# Mutating a minibinder against YtxJ

The target is YtxJ, a bacillithiol system redox-active protein from Bacillota. The site consists mostly of loops, with a few helical residues, and mixes charged, polar and hydrophobic side chains.

Target sequence: MVHRIRTPDELEAFFAASATQPALLLKHSTRCPISAAAYDAFQAVARSLPDRARYAVVYVVEDRPLSNAVAERTQVKHESPQVLLVKDGVVRWHASHWDITVDALERALTRF

Starting binder, 63 residues: HLTRRERDARRERQIAAMLRHLLREYAAVEALGSSPEVRADLAYLREQIDDLRDYARRFRARQ

In silico complex, binder last:
Amino acid sequence: MVHRIRTPDELEAFFAASATQPALLLKHSTRCPISAAAYDAFQAVARSLPDRARYAVVYVVEDRPLSNAVAERTQVKHESPQVLLVKDGVVRWHASHWDITVDALERALTRF
Amino acid sequence: HLTRRERDARRERQIAAMLRHLLREYAAVEALGSSPEVRADLAYLREQIDDLRDYARRFRARQ
Repeated sequence: MVHRIRTPDELEAFFAASATQPALLLKHSTRCPISAAAYDAFQAVARSLPDRARYAVVYVVEDRPLSNAVAERTQVKHESPQVLLVKDGVVRWHASHWDITVDALERALTRF
Repeated sequence: HLTRRERDARRERQIAAMLRHLLREYAAVEALGSSPEVRADLAYLREQIDDLRDYARRFRARQ
């Protein structure tokens, strides 16, 4: 299941949980067709590999301060759509725009 | 079964089409005036345009 992170405390808990299994975070814009396609791919992976990772989403327009906090916390320049793979509190892989595909997500997960 | 060259050309067309769309939307919103809502929409669209241009630069660097 994809969990929508709404608070800084939830964001920190998500990063902390990455110590026990990979955590995939999608920065999603509800106003962007590229992001809609990325979200579809993200949800498909979450459904097919539900135990392989924790899956979360941040809405970059509705929750702008939280979206900014992700970039600050991770030191990865903000993009939308953007997906971040976090393990042990560190971003190990990220992708944006049309690079966010089912294949790319699955390949990233096999590495961690 | 597209070749790598054909896939790259398709991606370049997608980038160009999306950039044209965003620039067209920016102009349309700009014409609505200068309200705080319009300014916020313009800021969002500028961010999306800049993000897409950065993506395009990285995509071309991988060629």

The binder's first helix lies against target Trp98 and Ile34, while its second runs from target Arg31 past Arg64, Lys77 and Glu79 to Asp99. All structures here are modelled, so every effect on binding is a prediction rather than a measurement. Each round mutates the best design so far.

## Round 1: Arg11→Glu and Gln14→Asp

Both original residues sit on the first helix against target Trp98, and Arg11 forms a salt bridge with target Asp99. Predicted affinity decreases sharply, and the variant has no reliable placement. Two new carboxylates near Asp99 may be repelled, though neither mutation is tested alone.

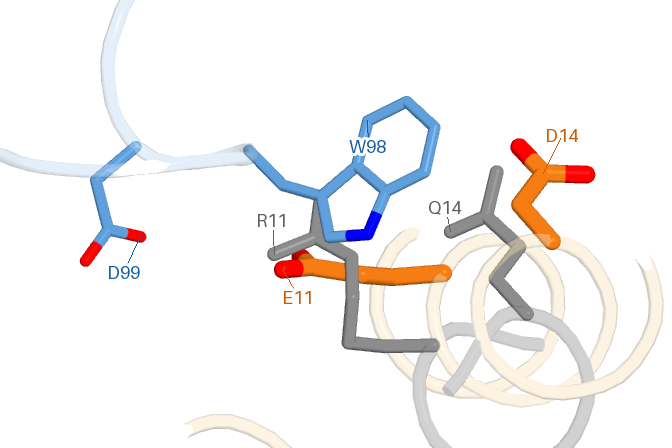
Arg11→Glu and Gln14→Asp beside target Trp98 and Asp99, with old side chains gray, new ones orange and target residues blue. In every panel, a dashed line is a polar contact in that particular model; only those that persist from model to model count as bonds in the text.

## Round 2: Ala9→Arg and Arg10→Glu

Neither first-helix residue touches the target consistently. The variant scores below the starting design. The new side chains make no lasting contact either, so the interface contacts do not explain the loss.

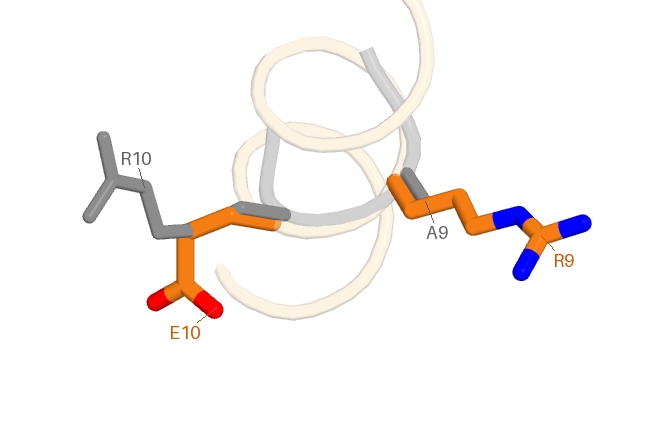
Ala9→Arg and Arg10→Glu, with no target residue close enough to draw.

## Round 3: Ile15→Thr

Ile15, on the first helix, rests against target Trp98. The mutation comes out behind in the prediction. Threonine only grazes the ring, and its smaller, more polar side chain probably covers it poorly. Elsewhere, binder Arg11 and Asp51 gain hydrogen bonds, but Asp51 nears the like charge of target Glu79, and binder Arg62 loses its salt bridge to Asp99.

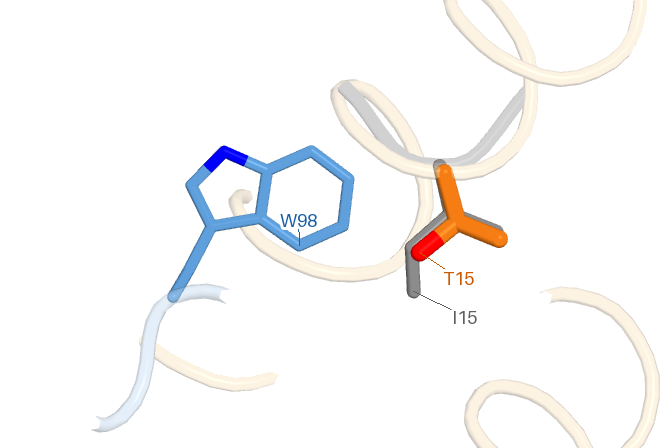
Ile15→Thr next to target Trp98.

## Round 4: Glu47→Thr and Tyr55→Met

On the second helix, Glu47 pairs with target Arg64, while Tyr55 lies against target His97, Trp98 and Asp99, hydrogen bonding to the last. The variant scores far below the starting design and cannot be placed with confidence. Losing the charge pair, the aromatic ring or both could be responsible.

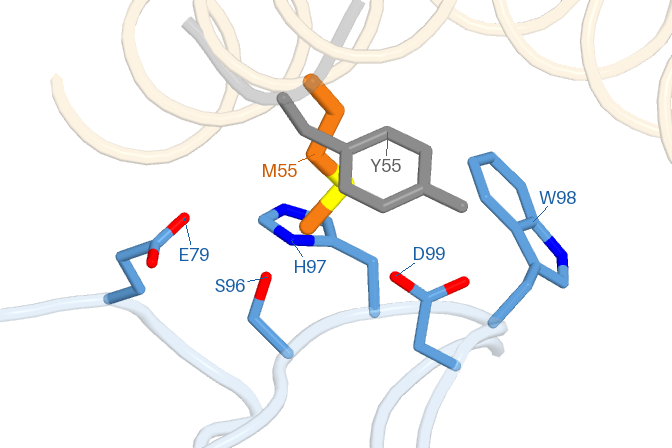
Tyr55→Met near target His97, Trp98 and Asp99, with the variant laid onto the earlier pose.

## Round 5: Tyr44→Ser and Gln48→Asn

Tyr44, on the second helix, hydrogen bonds to target Ser29 and touches Arg31 and Val61. One turn along, Gln48 only brushes target Cys32 and Ser80. Predicted affinity increases, and both mutations are carried forward.

Ser44 hydrogen bonds to target Thr30 and still touches Arg31. Asn48 takes over the bond to Ser29, bonds to the backbone of Thr30 and Arg31, and rests on Cys32. Binder Asp41 and Leu45 gain packing against Arg31, and Glu47 against target Val60, although Tyr55 loses its contacts with Asp99 and Arg58 its bond to target Ser96. The shorter side chains may together let the helix settle closer to the Ser29–Cys32 loop.

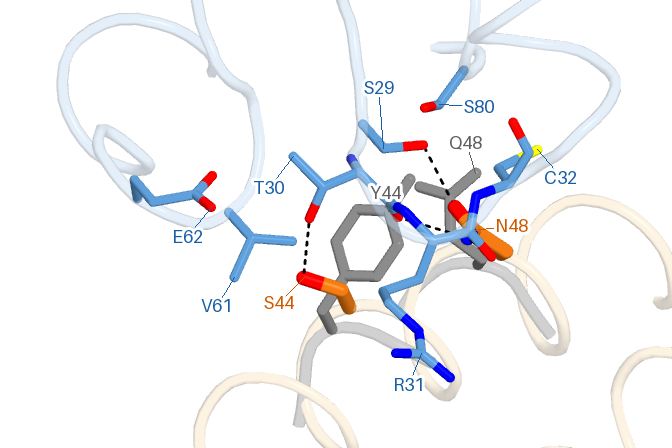
Tyr44→Ser and Gln48→Asn beside target Ser29, Thr30, Arg31 and Cys32, with the old binder laid onto the new pose.

## Round 6: Asp41→Tyr and Asp51→Leu

On the second helix, Asp41 forms a salt bridge with target Arg31. Asp51 sits against target Glu79 and hydrogen bonds to His97 and the Ser80 backbone. The pair of mutations comes out far behind in the prediction, with no dependable pose. Each removes a carboxylate from polar partners, so either could be costly.

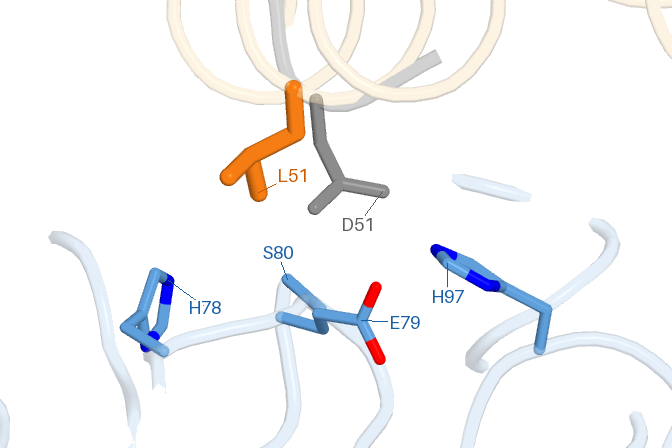
Asp51→Leu near target Glu79, Ser80 and His97, with the variant overlaid on the earlier pose.

## Round 7: Asp54→Asn

Asp54, on the second helix, pairs with target Lys77. Predicted affinity is essentially unchanged, and the best design so far keeps aspartate. The neutral amide finds no steady partner, which suggests that this salt bridge adds little.

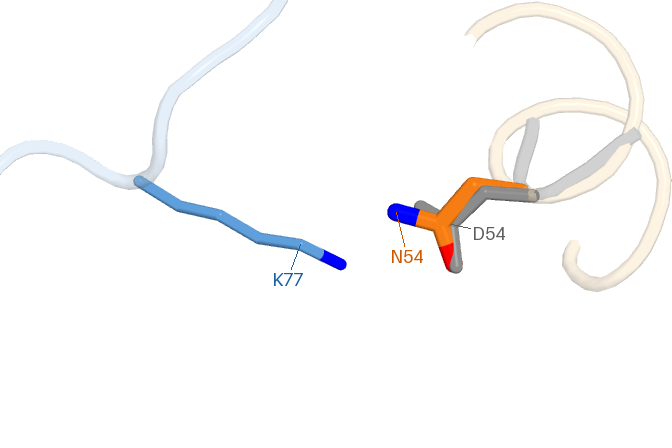
Asp54→Asn beside target Lys77.

## Round 8: Asp51→Leu

Asp51, with its hydrogen bonds to target Ser80 and His97, now changes alone. Predicted affinity decreases steeply, and no trustworthy pose emerges, so this mutation is enough for a loss like that in round 6. Leucine has a similar shape but cannot hydrogen bond through its side chain, probably leaving those target groups unsatisfied.

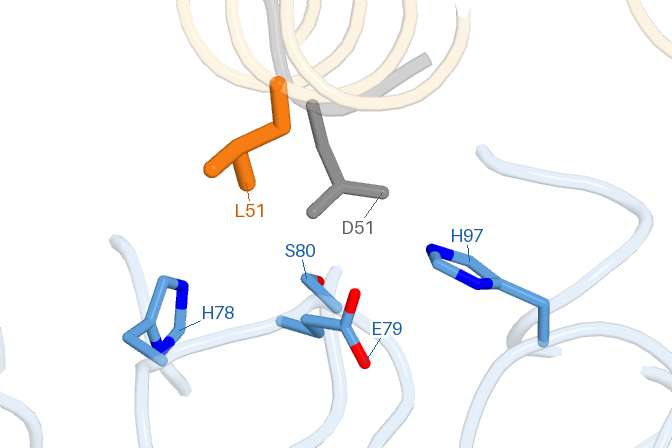
Asp51→Leu among target His78, Glu79, Ser80 and His97, with the variant laid onto the earlier pose.

## Round 9: Arg58→His

Late in the second helix, Arg58 forms a salt bridge with target Glu79 while lying near the positive Lys77. The variant scores below the best design so far. Histidine hydrogen bonds to Lys77 but gives up Glu79, so the salt bridge seems to be worth more than relief from the neighbouring like charge.

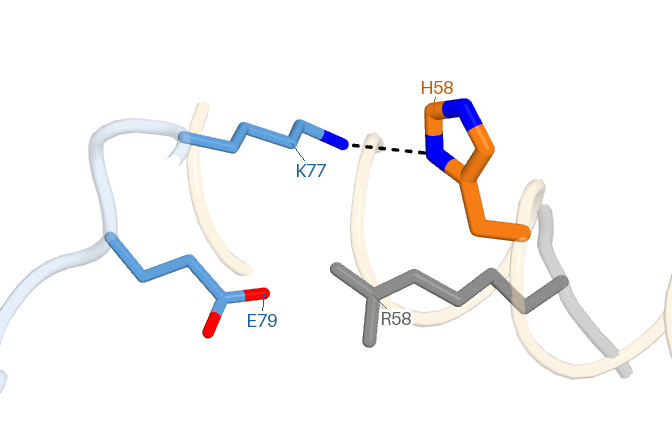
Arg58→His with target Lys77 and Glu79.

## Round 10: Leu52→Val

Leu52 reaches from the second helix to target Ile34 and Trp98. The mutation comes out far behind in the prediction, and the binder's placement becomes uncertain. Valine is shorter and branches next to the backbone, so it probably cannot fill this hydrophobic space.

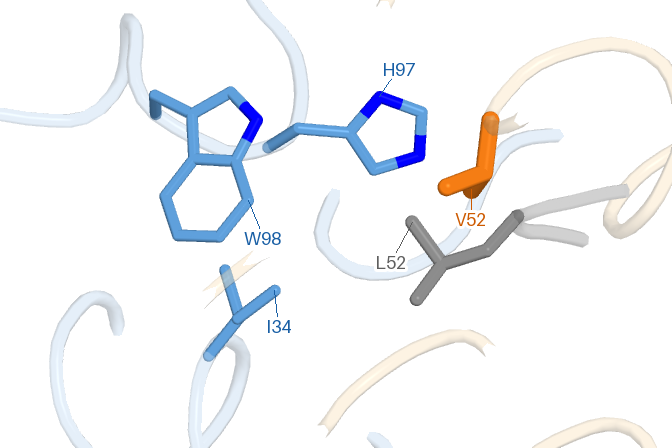
Leu52→Val near target Ile34, His97 and Trp98.

## Round 11: Gln14→Trp

Binder Gln14 lies against target Trp98. With tryptophan in its place, predicted affinity decreases greatly. There is no reliable pose to inspect, but the bulky ring may not fit among the side chains already surrounding Trp98.

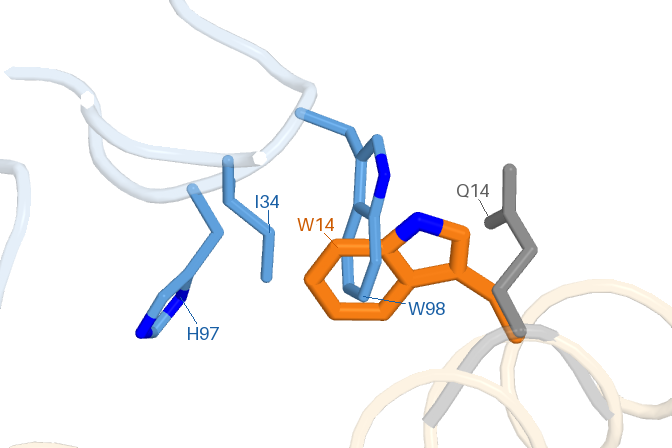
Gln14→Trp near target Ile34, His97 and Trp98, with the variant overlaid on the earlier pose.

## Round 12: Glu47→Ile

Binder Glu47 lies along target Val60 and Val61, pairs with Arg64 and hydrogen bonds to His78. The variant scores far below the best design so far and lacks a settled pose. Isoleucine might suit the valines, but it cannot replace the polar interactions, which are the likelier anchor.

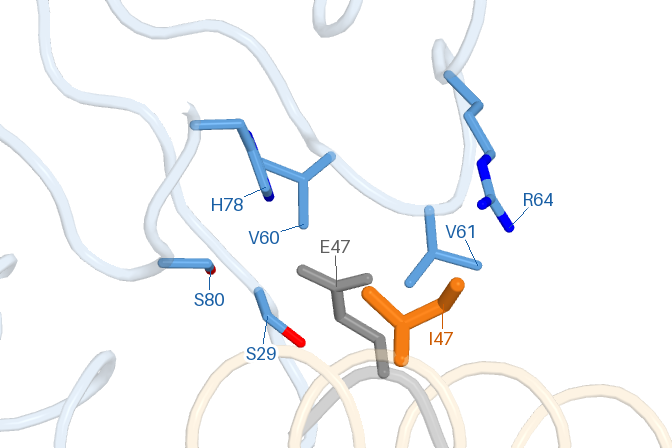
Glu47→Ile among target Val60, Val61, Arg64 and His78.

## Round 13: Ile15→Trp

Binder Ile15 gives target Trp98 a nonpolar surface to rest on. Predicted affinity decreases sharply, and the complex cannot be modelled with confidence. Tryptophan may be too large. Taken with the threonine result, this suggests that both size and hydrophobicity matter here.

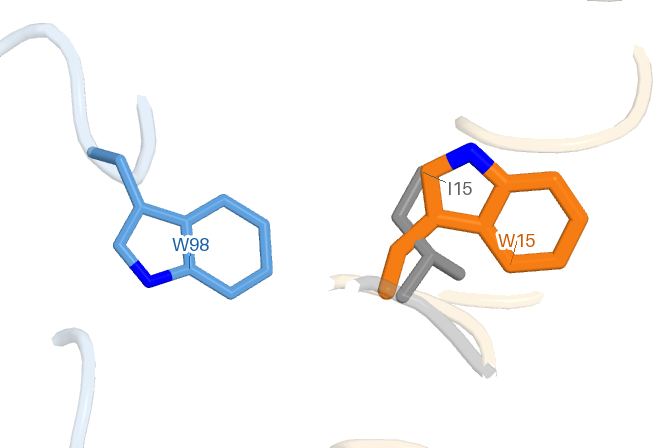
Ile15→Trp beside target Trp98, with the variant laid onto the earlier pose.

## Round 14: Asp41→Glu and Ser44→Thr

Binder Asp41 pairs with target Arg31, while Ser44 touches that arginine and hydrogen bonds to Thr30. In the prediction, the variant comes out far behind, without a convincing pose. Each mutation keeps its functional group and adds one carbon, hinting at tight geometry in at least one position.

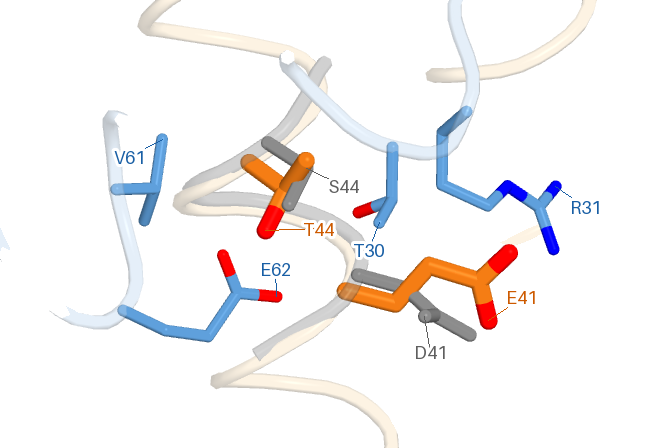
Asp41→Glu and Ser44→Thr near target Thr30, Arg31, Val61 and Glu62, with the variant overlaid on the earlier pose.

## Round 15: Asn48→Ser and Tyr55→Gln

Binder Asn48 hydrogen bonds to the target's Ser29–Cys32 loop, and Tyr55 covers target His97 and Trp98. This variant scores far below the best design so far, and its position is unresolved. Serine may fall short of the loop and glutamine lacks an aromatic face, but the effects cannot be separated.

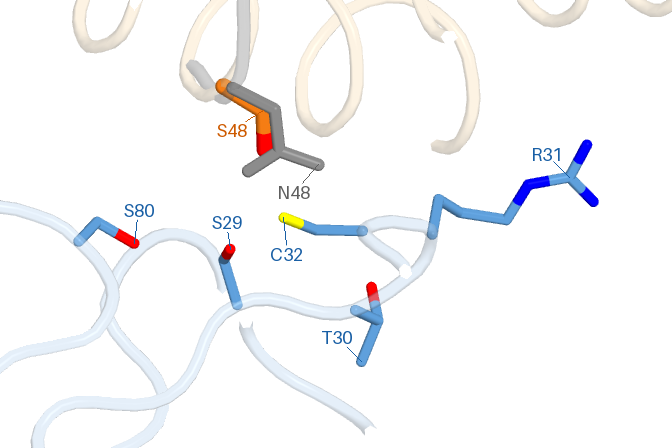
Asn48→Ser beside target Ser29, Thr30, Arg31 and Cys32, with the variant laid onto the earlier pose.

## Round 16: Leu52→Met

Binder Leu52 touches both Ile34 and Trp98 of the target. Methionine comes out ahead in the prediction and joins Ser44 and Asn48 in the best design so far. It keeps only the Trp98 contact, while binder Arg58 gains packing against target Lys77. A flexible, unbranched chain may fit the ring more comfortably, though the contacts alone do not explain the gain.

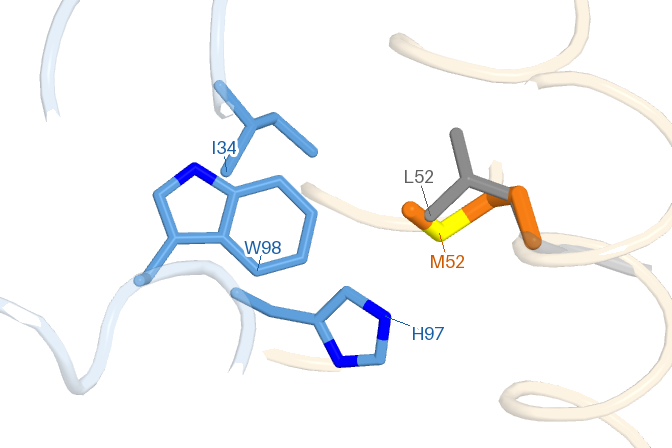
Leu52→Met near target Ile34, His97 and Trp98.

## Round 17: Ser44→Met and Met52→Trp

Binder Ser44 contacts target Thr30 and Arg31, and Met52 rests on Trp98. Predicted affinity decreases by a wide margin. The binder adopts a different pose, with Met44 against target His78 and Trp52 against Ile34, His97 and Trp98. Added bulk at either position may displace the helix from its earlier fit.

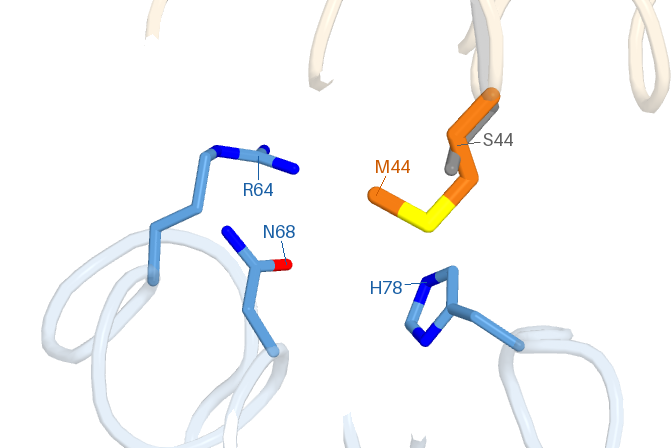
Ser44→Met near target Arg64, Asn68 and His78, with the old binder laid onto the new pose.

## Round 18: Asp41→Leu and Asn48→Ser

Binder Asp41 and Asn48 hold the target's Ser29–Cys32 loop by a salt bridge and hydrogen bonds, respectively. The variant scores far below the best design so far. Leu41 touches Arg31 without pairing with its charge, and Ser48 has no consistent partner. Among other shifts, binder Ser44 loses its bond to Thr30 and Arg11 its salt bridge to Asp99. A weakened polar network is the likely cause.

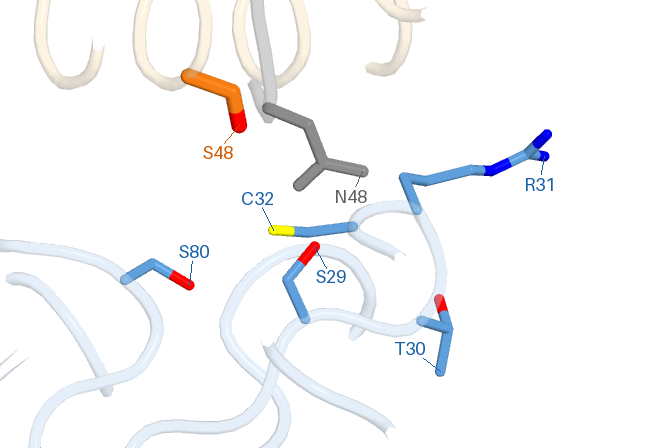
Asn48→Ser beside target Ser29, Thr30, Arg31, Cys32 and Ser80.

## Round 19: Ile15→Val and Met52→Ile

Binder Ile15 and Met52 meet target Trp98 from different helices. The variant comes out far behind in the prediction. Val15 still touches the ring, but Ile52 contacts target Ile34 instead. Binder Met18 also loses contact with Trp98, and Arg58 its packing against Lys77. Poorer coverage of Trp98 plausibly explains the loss, with each mutation's share unknown.

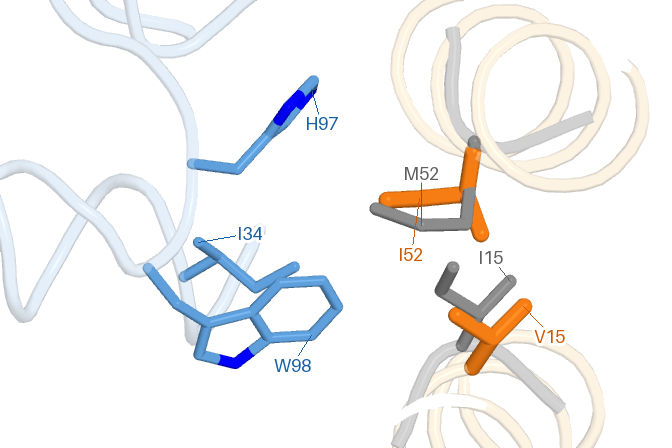
Ile15→Val and Met52→Ile near target Ile34, His97 and Trp98.

## The design with Tyr44→Ser, Gln48→Asn and Leu52→Met

The best design overall comes from round 16. It carries these three mutations, scores above the starting design and has a confidently modelled interface.

Final sequence: HLTRRERDARRERQIAAMLRHLLREYAAVEALGSSPEVRADLASLRENIDDMRDYARRFRARQ

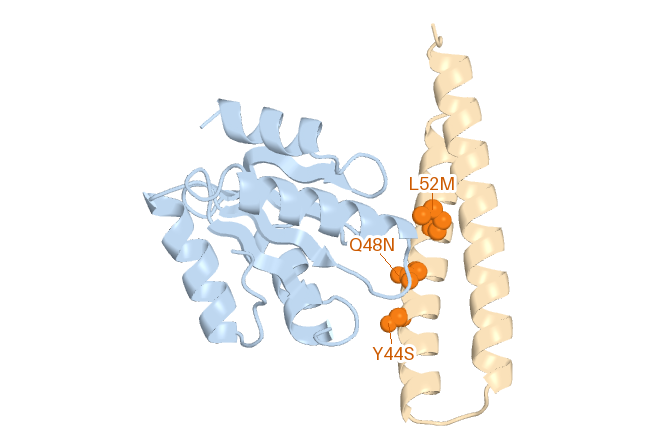
The whole final complex, with the target pale blue, the binder pale orange and side chains that differ from the start as orange spheres.

## What YtxJ wants from a binder

The predictions favor a close-fitting collar around target Trp98, made of binder Arg11, Gln14, Ile15, Met18, Met52 and Tyr55. Single mutations support a medium-sized hydrophobic residue at 15, and methionine over leucine at 52. Evidence for the positive charge at 11 and the aromatic ring at 55 comes only from paired mutations.

Along the target's Ser29–Cys32 loop, they favor the short polar set of binder Asp41, Ser44 and Asn48, also tested only in pairs. Further along, they favor Glu47 facing target Arg64 and His78, Asp51 bonded to Ser80 and His97, and Arg58 reaching Glu79. The charge on binder Asp54 appears dispensable.

The predictions argue against hydrophobic replacements at 47 and 51, tryptophan at 14 or 15, threonine at 15, and valine or possibly isoleucine at 52. They also favor leaving the 41 and 44 pair at its present size, since even a conservative enlargement of both is costly.